The target is the bacterial SMC-Scp complex subunit ScpB.

Target sequence: MKGKEMSETDELKPIVETLLFASGEPLTLERIRQLFPQDDMPTLAHLHKTIKALQHDYSGRPLELKELATGFCFQTKTAYAAWIAKLWEEKPPRFSRALLETLALIAYRQPITRAEIEDIRGVAVSPTIVKNLLEREWIHIIGHKELPGRPALFATTKRFLEHFNLKDLTELPALPQIEQNSAQTEQKEEKVEEIAKNP

Starting binder sequence: SAVRRRLILAAAKLAFMKLIVQDRRRRNLRKGNPDDPDDKLDEAAELVVRLLRALEEGGEDDDEAALRQFEEAVDEADERVEEIEE

All structures, and every verdict on whether a change strengthens, weakens or maintains binding, come from computation rather than measurement.

The first mutant, R5H+D23M+R25L, is made from the starting binder, which serves as the template until a mutant improves on it. Binder Arg5 forms a salt bridge with target Asp119, Asp23 rests against target Phe164, and Arg25 only grazes the target. One would expect this mutant to bind much more weakly than the template. His5 trades the salt bridge for a hydrogen bond to the Asp119 backbone, and Met23 adds contact with target His163, but the pose shifts and binder Arg27 loses its hydrogen bond to that residue. The lost polar contacts may contribute, although the changes cannot be separated.

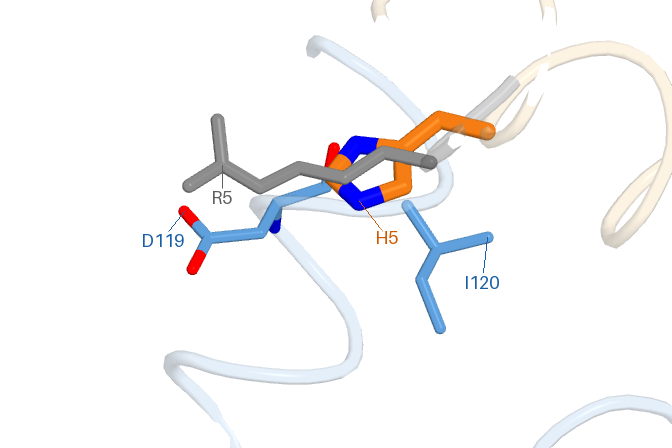
R5H beside target Asp119 and Ile120, with the old side chain in gray, the new one in orange and target residues in blue. In every panel, a dashed line is a polar contact in that particular model; the discussion ignores those that don't recur across predictions.

F16W+L19V+R25S alters the middle of helix 1. Binder Phe16 occupies a hydrophobic pocket of target Leu100, Leu103, Ala104, Tyr108, Phe160 and Phe164, Leu19 touches target Phe164, Leu166 and Pro173, and Arg25 is peripheral. The predicted effect on target engagement is a reduction relative to the template. Trp16 reaches Leu172 but loses Tyr108, and the shorter Val19 no longer reaches Leu166. Both hydrophobic side chains probably fit less well than those they replace.

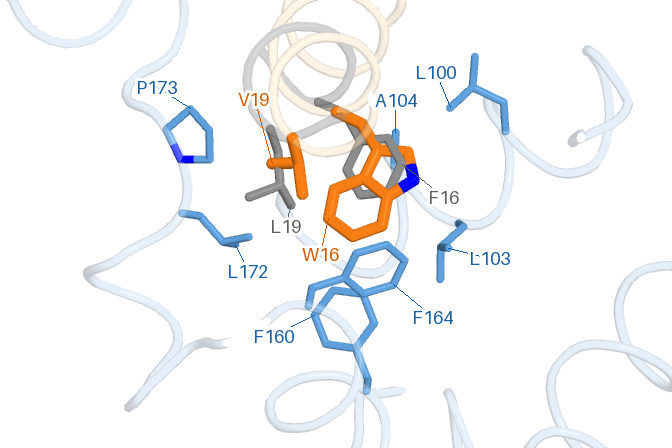
F16W and L19V among target Leu100, Leu103, Ala104, Phe160, Phe164 and Pro173.

F16Y+E85S changes the same pocket residue together with binder Glu85, which lies against target Arg94 from helix 3. The binder bearing these changes is predicted to engage the target far less tightly than the template does. No reliable complex emerges, so there are no new contacts to inspect. Burying a tyrosine hydroxyl in a nonpolar pocket is one plausible cost.

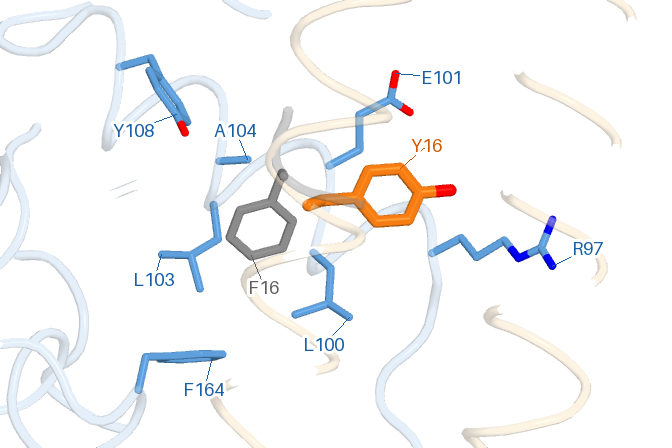
F16Y with target Leu100, Leu103, Ala104, Tyr108 and Phe164.

In A12G+V49S+E56N, the replaced binder residues are Ala12, which sits against target Ala104 and Tyr108, Val49, which meets target Pro176 from helix 2, and Glu56, which has no lasting contact. Predicted binding is severely impaired. The binder cannot be placed on the target with any certainty. Glycine and serine remove nonpolar surface and favor helices less than alanine does, so packing and fold may both suffer.

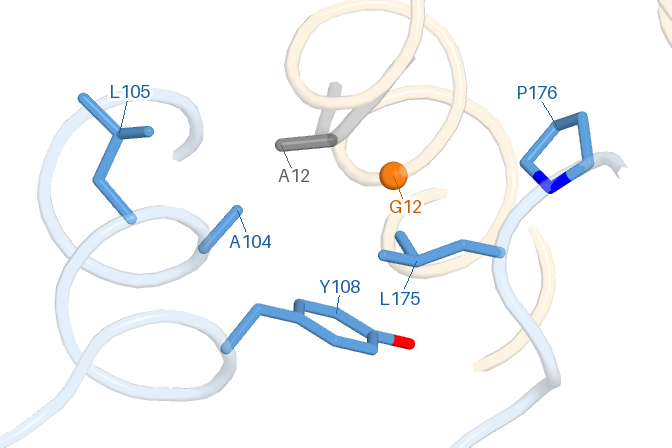
A12G near target Ala104, Leu105 and Tyr108.

N28G+E85S replaces binder Asn28, which touches target Ala81 and Ala82 from the loop after helix 1, and binder Glu85, the neighbor of target Arg94. One would expect this mutant to bind much more tightly, and it becomes the template. Both new residues only brush the target. Binder Arg26 and Pro34 gain contact with target Thr78, while binder Asp75 loses its salt bridge to target Arg97. These contacts hardly explain so large a gain, though glycine may let the loop turn with less strain. The presence of E85S here also points to F16Y as the likelier cause of the earlier loss.

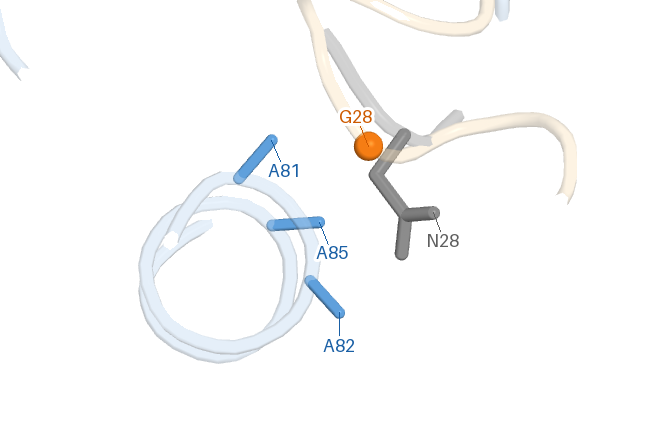
N28G opposite target Ala81, Ala82 and Ala85.

R24Q+L29V shortens two binder side chains that both touch target Pro92. The computed engagement is comparable to that of the template, which is retained. Val29 still reaches Pro92, whereas Gln24 makes no persistent contact, suggesting that the arginine contributes little there.

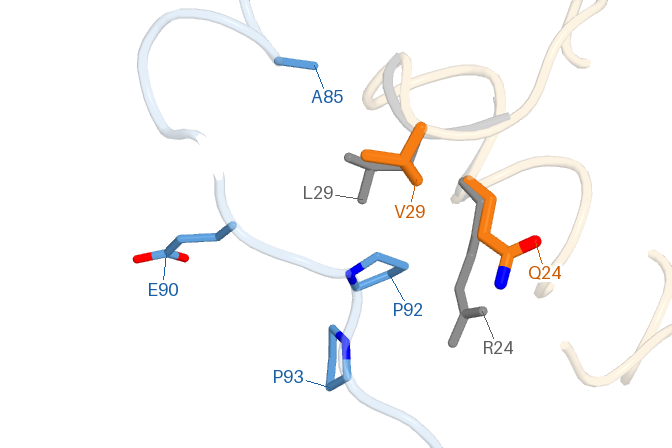
R24Q and L29V near target Glu90, Pro92 and Pro93.

E82N removes a charge from helix 3, where binder Glu82 has no regular partner on the target. The binder bearing it is predicted to engage the target about as tightly as the template does, and the change is not kept. Asn82 also stays clear of the target, consistent with a position that matters little in this template.

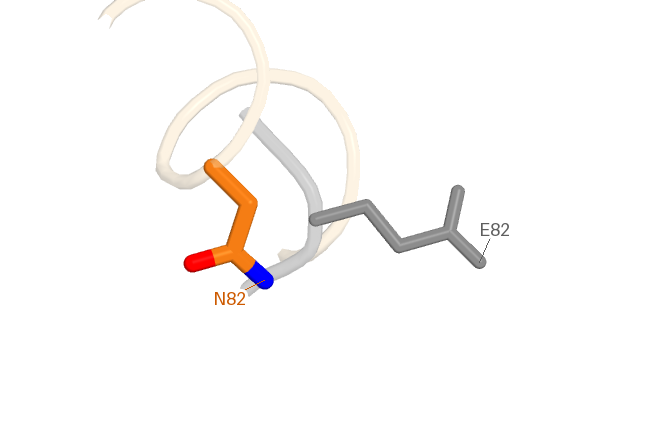
E82N, with the old binder laid onto the new pose and no target residue close enough to be drawn.

R24F+L29W+P37I returns to the binder's Arg24 and Leu29, both against target Pro92, and also replaces Pro37, which lies off the interface in helix 2. Modelled binding is improved, and this mutant becomes the template. Phe24 covers target Pro92 and Pro93, while Trp29 extends along Glu90 to Pro93 and hydrogen-bonds to the Glu90 backbone. Ile37 remains out of contact, and binder Asp78 gains a salt bridge to target Arg97. Aromatic rings stack well on proline, which offers a likely reason, although no mutant isolates any of the three changes.

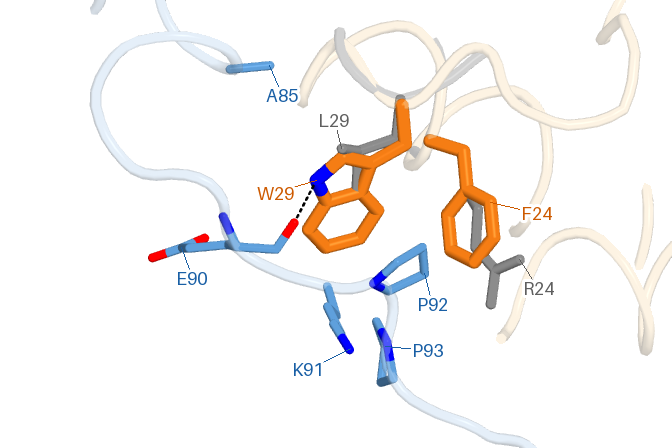
R24F and L29W along target Glu90, Lys91, Pro92 and Pro93.

A45K puts a long, charged side chain in helix 2, where binder Ala45 touches target Pro176. One would expect this mutant to bind more weakly than the template. Lys45 still touches Pro176 but finds no charged partner, and binder Val48 moves into contact with that proline as Val49 loses target Gln177. A small nonpolar residue apparently suits this spot better.

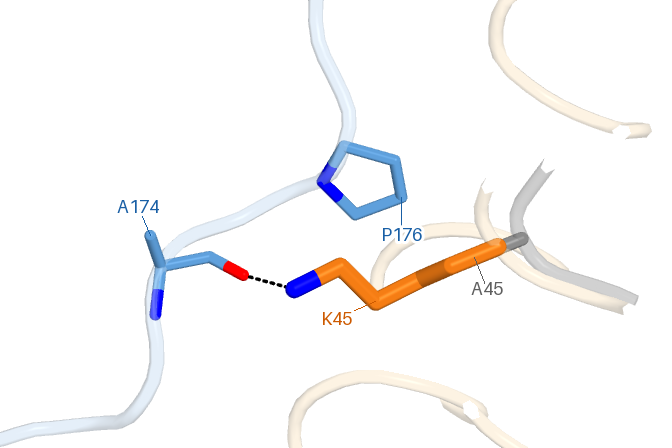
A45K beside target Ala174 and Pro176.

F16I+R27L+L52F replaces the binder's pocket residue Phe16, its Arg27, which hydrogen-bonds to the backbone of target His163, and its Leu52, which skims target Ile178. The predicted effect is a large reduction in engagement. Ile16 touches target Leu100, Ala104 and Tyr108 but falls short of Leu103, Phe160 and Phe164. Leu27 cannot make the hydrogen bond, and binder Arg26 loses its own to His163. Phe52 makes firmer contact with Ile178, which probably cannot offset an underfilled pocket and the missing polar contacts.

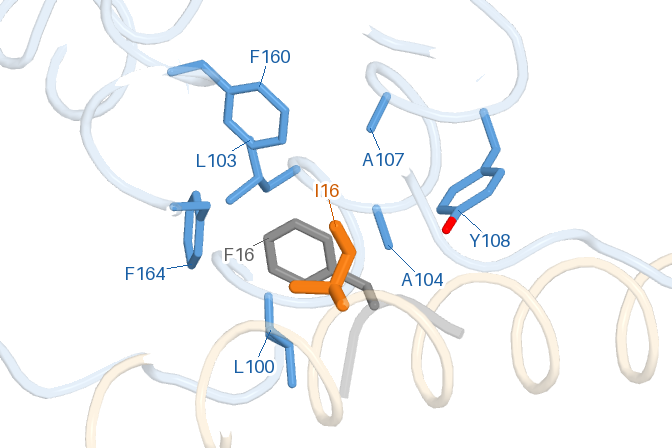
F16I in the pocket of target Leu100, Leu103, Ala104, Tyr108, Phe160 and Phe164.

R26T+G28K alters the end of helix 1 and the following loop. Binder Arg26 hydrogen-bonds to the backbone of target His163 and touches Asn165, while Gly28 lies lightly against target Ala81, Ala82 and Ala85. The binder bearing these changes is predicted to engage the target far less tightly than the template does. Thr26 makes only glancing contacts, Lys28 reaches target Ile84, and binder Trp29 loses its hold on target Glu90. Replacing the glycine may distort the loop, but a share for R26T cannot be excluded.

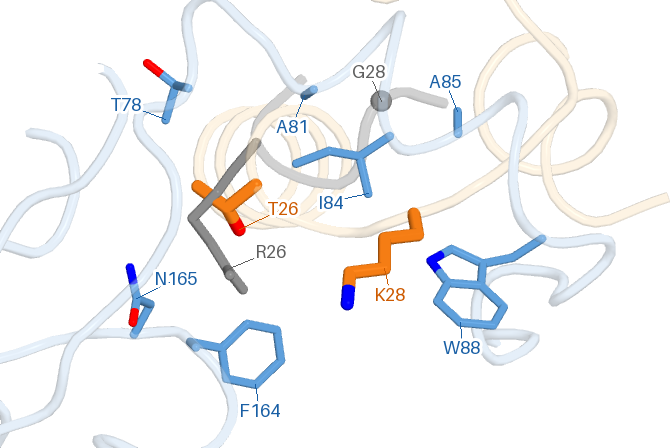
R26T and G28K near target Thr78, Ala81, Ile84, Ala85 and Asn165.

F16M+M17V+I20Y changes the binder's Phe16 along with Met17, which touches target Leu100, and Ile20, which touches target Phe95 and Leu100. Predicted binding is severely impaired. Met16 misses target Phe160 and Phe164, Val17 scarcely reaches Leu100, and Tyr20 keeps Phe95 but exchanges Leu100 for Phe164. The hydrophobic center of the interface seems to be less well filled.

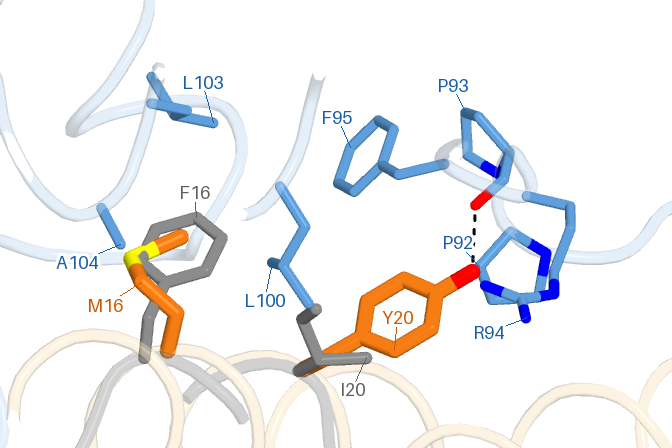
F16M and I20Y with target Phe95, Leu100, Leu103 and Ala104.

I8D+R26Y replaces binder Ile8, which lies against target Arg109 and Ile120, and binder Arg26, the partner of target His163 and Asn165. One would expect this mutant to bind about as tightly as the template, which stays in place. Asp8 gives up Ile120 but forms a salt bridge with Arg109. Tyr26 turns toward target Gln75 and Thr78, and binder Trp29 loses target Glu90 and Pro92. Gains and losses may cancel, and the Arg26 hydrogen bond does not appear indispensable.

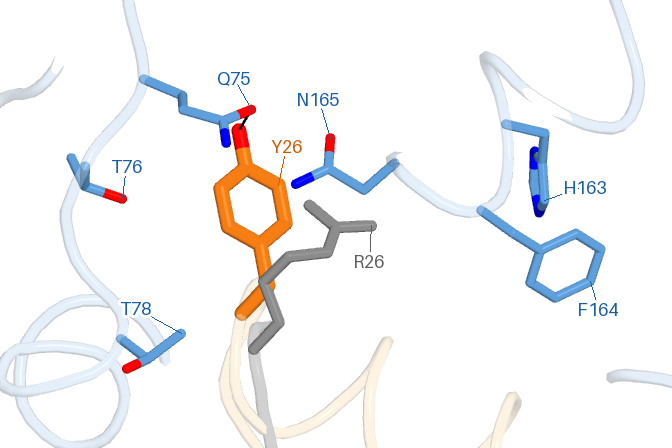
R26Y among target Gln75, Thr78, His163 and Asn165.

In A15G+R25A+A73T, binder Ala15 starts out nestled against target Tyr108 and Leu175, Arg25 is at the rim, and Ala73 is away from the target. The computed effect on engagement is a large reduction. Gly15 makes a backbone hydrogen bond to Tyr108 but loses the nonpolar contacts, and binder Phe16 also parts from Tyr108. Ala25 and Thr73 add no contacts. The missing methyl group and a more flexible helix 1 are plausible causes.

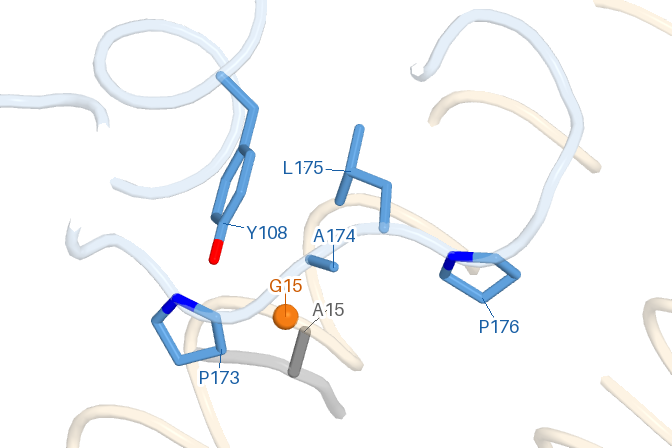
A15G near target Tyr108, Leu175 and Pro176.

I84L is a conservative change in helix 3, where binder Ile84 makes only marginal contact with target Pro92. The binder bearing it is predicted to engage the target more tightly, and it becomes the template. Leu84 is equally marginal, but binder Phe16 regains target Leu100 and binder Glu82 forms a salt bridge with target Arg97. The benefit is presumably indirect, perhaps because leucine, unbranched at the beta carbon, sits more comfortably in a helix.

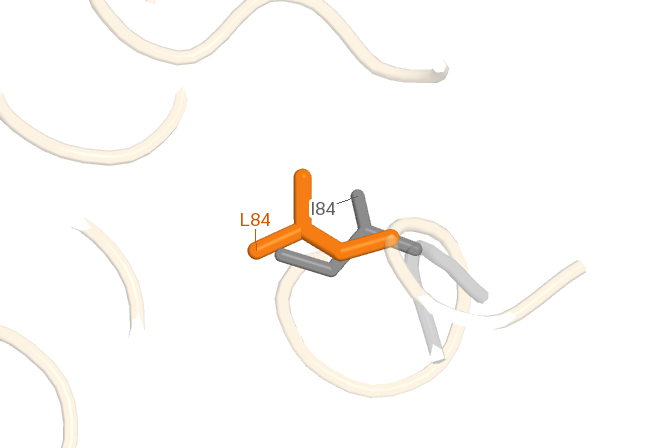
I84L, with no target residue close enough to be drawn.

F16L+E82N replaces the binder's Phe16, which spans the target pocket, and its Glu82, now paired with target Arg97. Modelled binding is severely impaired relative to the template. Leu16 retains target Leu100, Leu103 and Ala104 but not Ala107 or the aromatic Tyr108, Phe160 and Phe164. Asn82 loses the salt bridge. E82N was neutral before that bridge existed, so either change could be costly here.

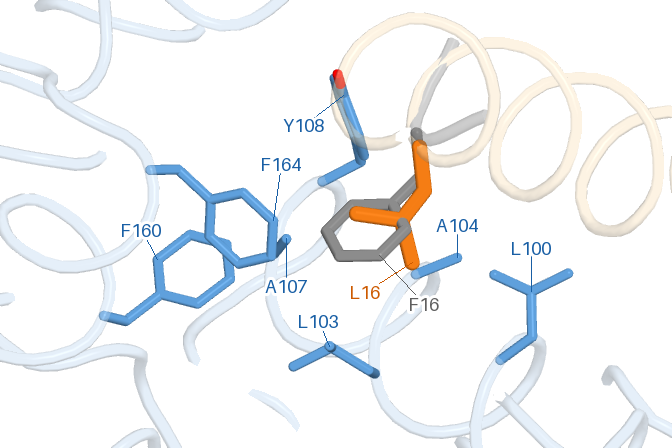
F16L with target Leu100, Leu103, Ala104, Ala107, Tyr108, Phe160 and Phe164.

K13W+R30Y+L84K changes binder Lys13, which touches target Leu100 and forms a salt bridge with Glu101, as well as binder Arg30 and Leu84, both at the fringe of the interface. One would expect this mutant to bind much more weakly than the template. Trp13 touches the same residues without the charge pairing, while Tyr30 and Lys84 stay off the target. Nearby, binder Ala12, Phe16 and Met17 lose target Tyr108, Phe164 and Leu100, respectively. The bulky ring may unseat helix 1, and Lys84 may undo the benefit of leucine.

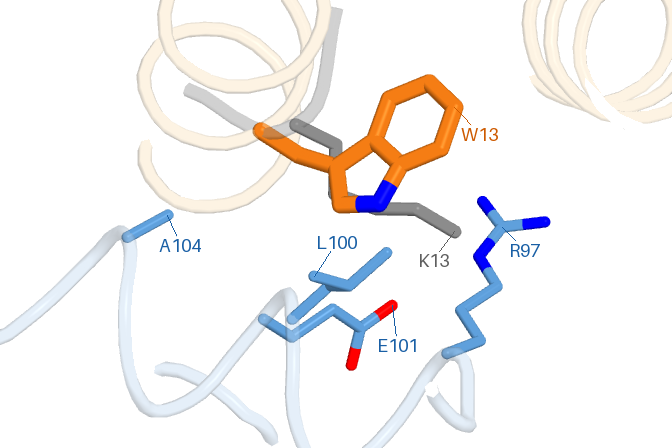
K13W beside target Arg97, Leu100, Glu101 and Ala104.

L52I+E82N alters binder Leu52, which rests on target Ile178, and again binder Glu82, the partner of target Arg97. The predicted effect is a large reduction in engagement. Ile52 loses Ile178 and only skims target Pro176 and Gln177, Asn82 forms no salt bridge, and binder Ala45 parts from Pro176. Both mutants of this template that carry E82N fare poorly, which suggests that the bridge now matters, though neither isolates it.

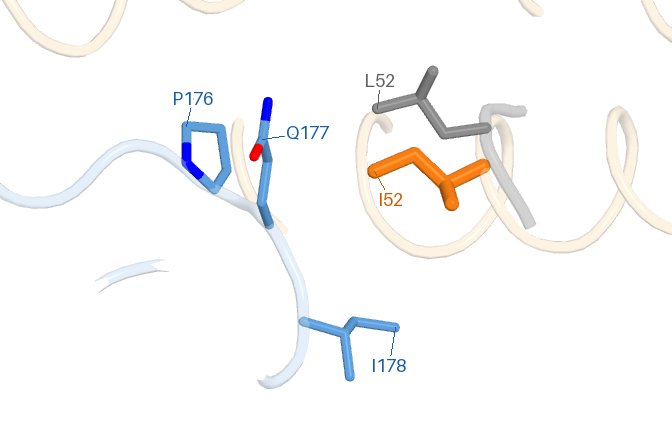
L52I near target Pro176, Gln177 and Ile178.

The best design overall is the template reached with I84L. It carries R24F+N28G+L29W+P37I+I84L+E85S, has a confidently modelled interface, and is predicted to bind much more tightly than the starting binder.

Final binder sequence: SAVRRRLILAAAKLAFMKLIVQDFRRRGWRKGNPDDIDDKLDEAAELVVRLLRALEEGGEDDDEAALRQFEEAVDEADERVEELSE

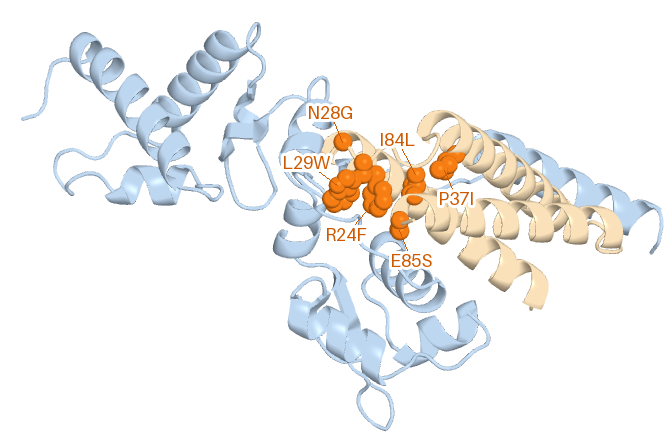
The whole final complex, with the target in pale blue, the binder in pale orange and side chains that differ from the start as orange spheres.

The predictions favor an interface carried by binder helix 1, with phenylalanine at position 16 in the target pocket lined by Leu100, Leu103, Ala104, Tyr108, Phe160 and Phe164. Every mutant with Trp, Tyr, Ile, Met or Leu there fares worse, although each also carries other changes. Around it, they favor alanine at binder positions 12 and 15 against target Tyr108, and the hydrophobic Met17, Leu19 and Ile20. Binder Lys13 paired with target Glu101, Arg27 bonded to the target His163 backbone and Arg5 beside target Asp119 appear worth keeping, whereas positions 8 and 26 tolerate at least one joint replacement.

Beyond this center, the predictions favor aromatic residues at binder positions 24 and 29 over target Pro92 and Pro93, with glycine at 28. Helix 2 should offer the nonpolar Ala45, Val49 and Leu52 to target Pro176 through Ile178. Helix 3 does best with Leu84, with Ser85 near target Arg94, and with the acidic Asp78 and Glu82 facing target Arg97. They argue against glycine within the contact face of helix 1, lysine at position 45, shorter side chains around the pocket, and removal of an established salt bridge.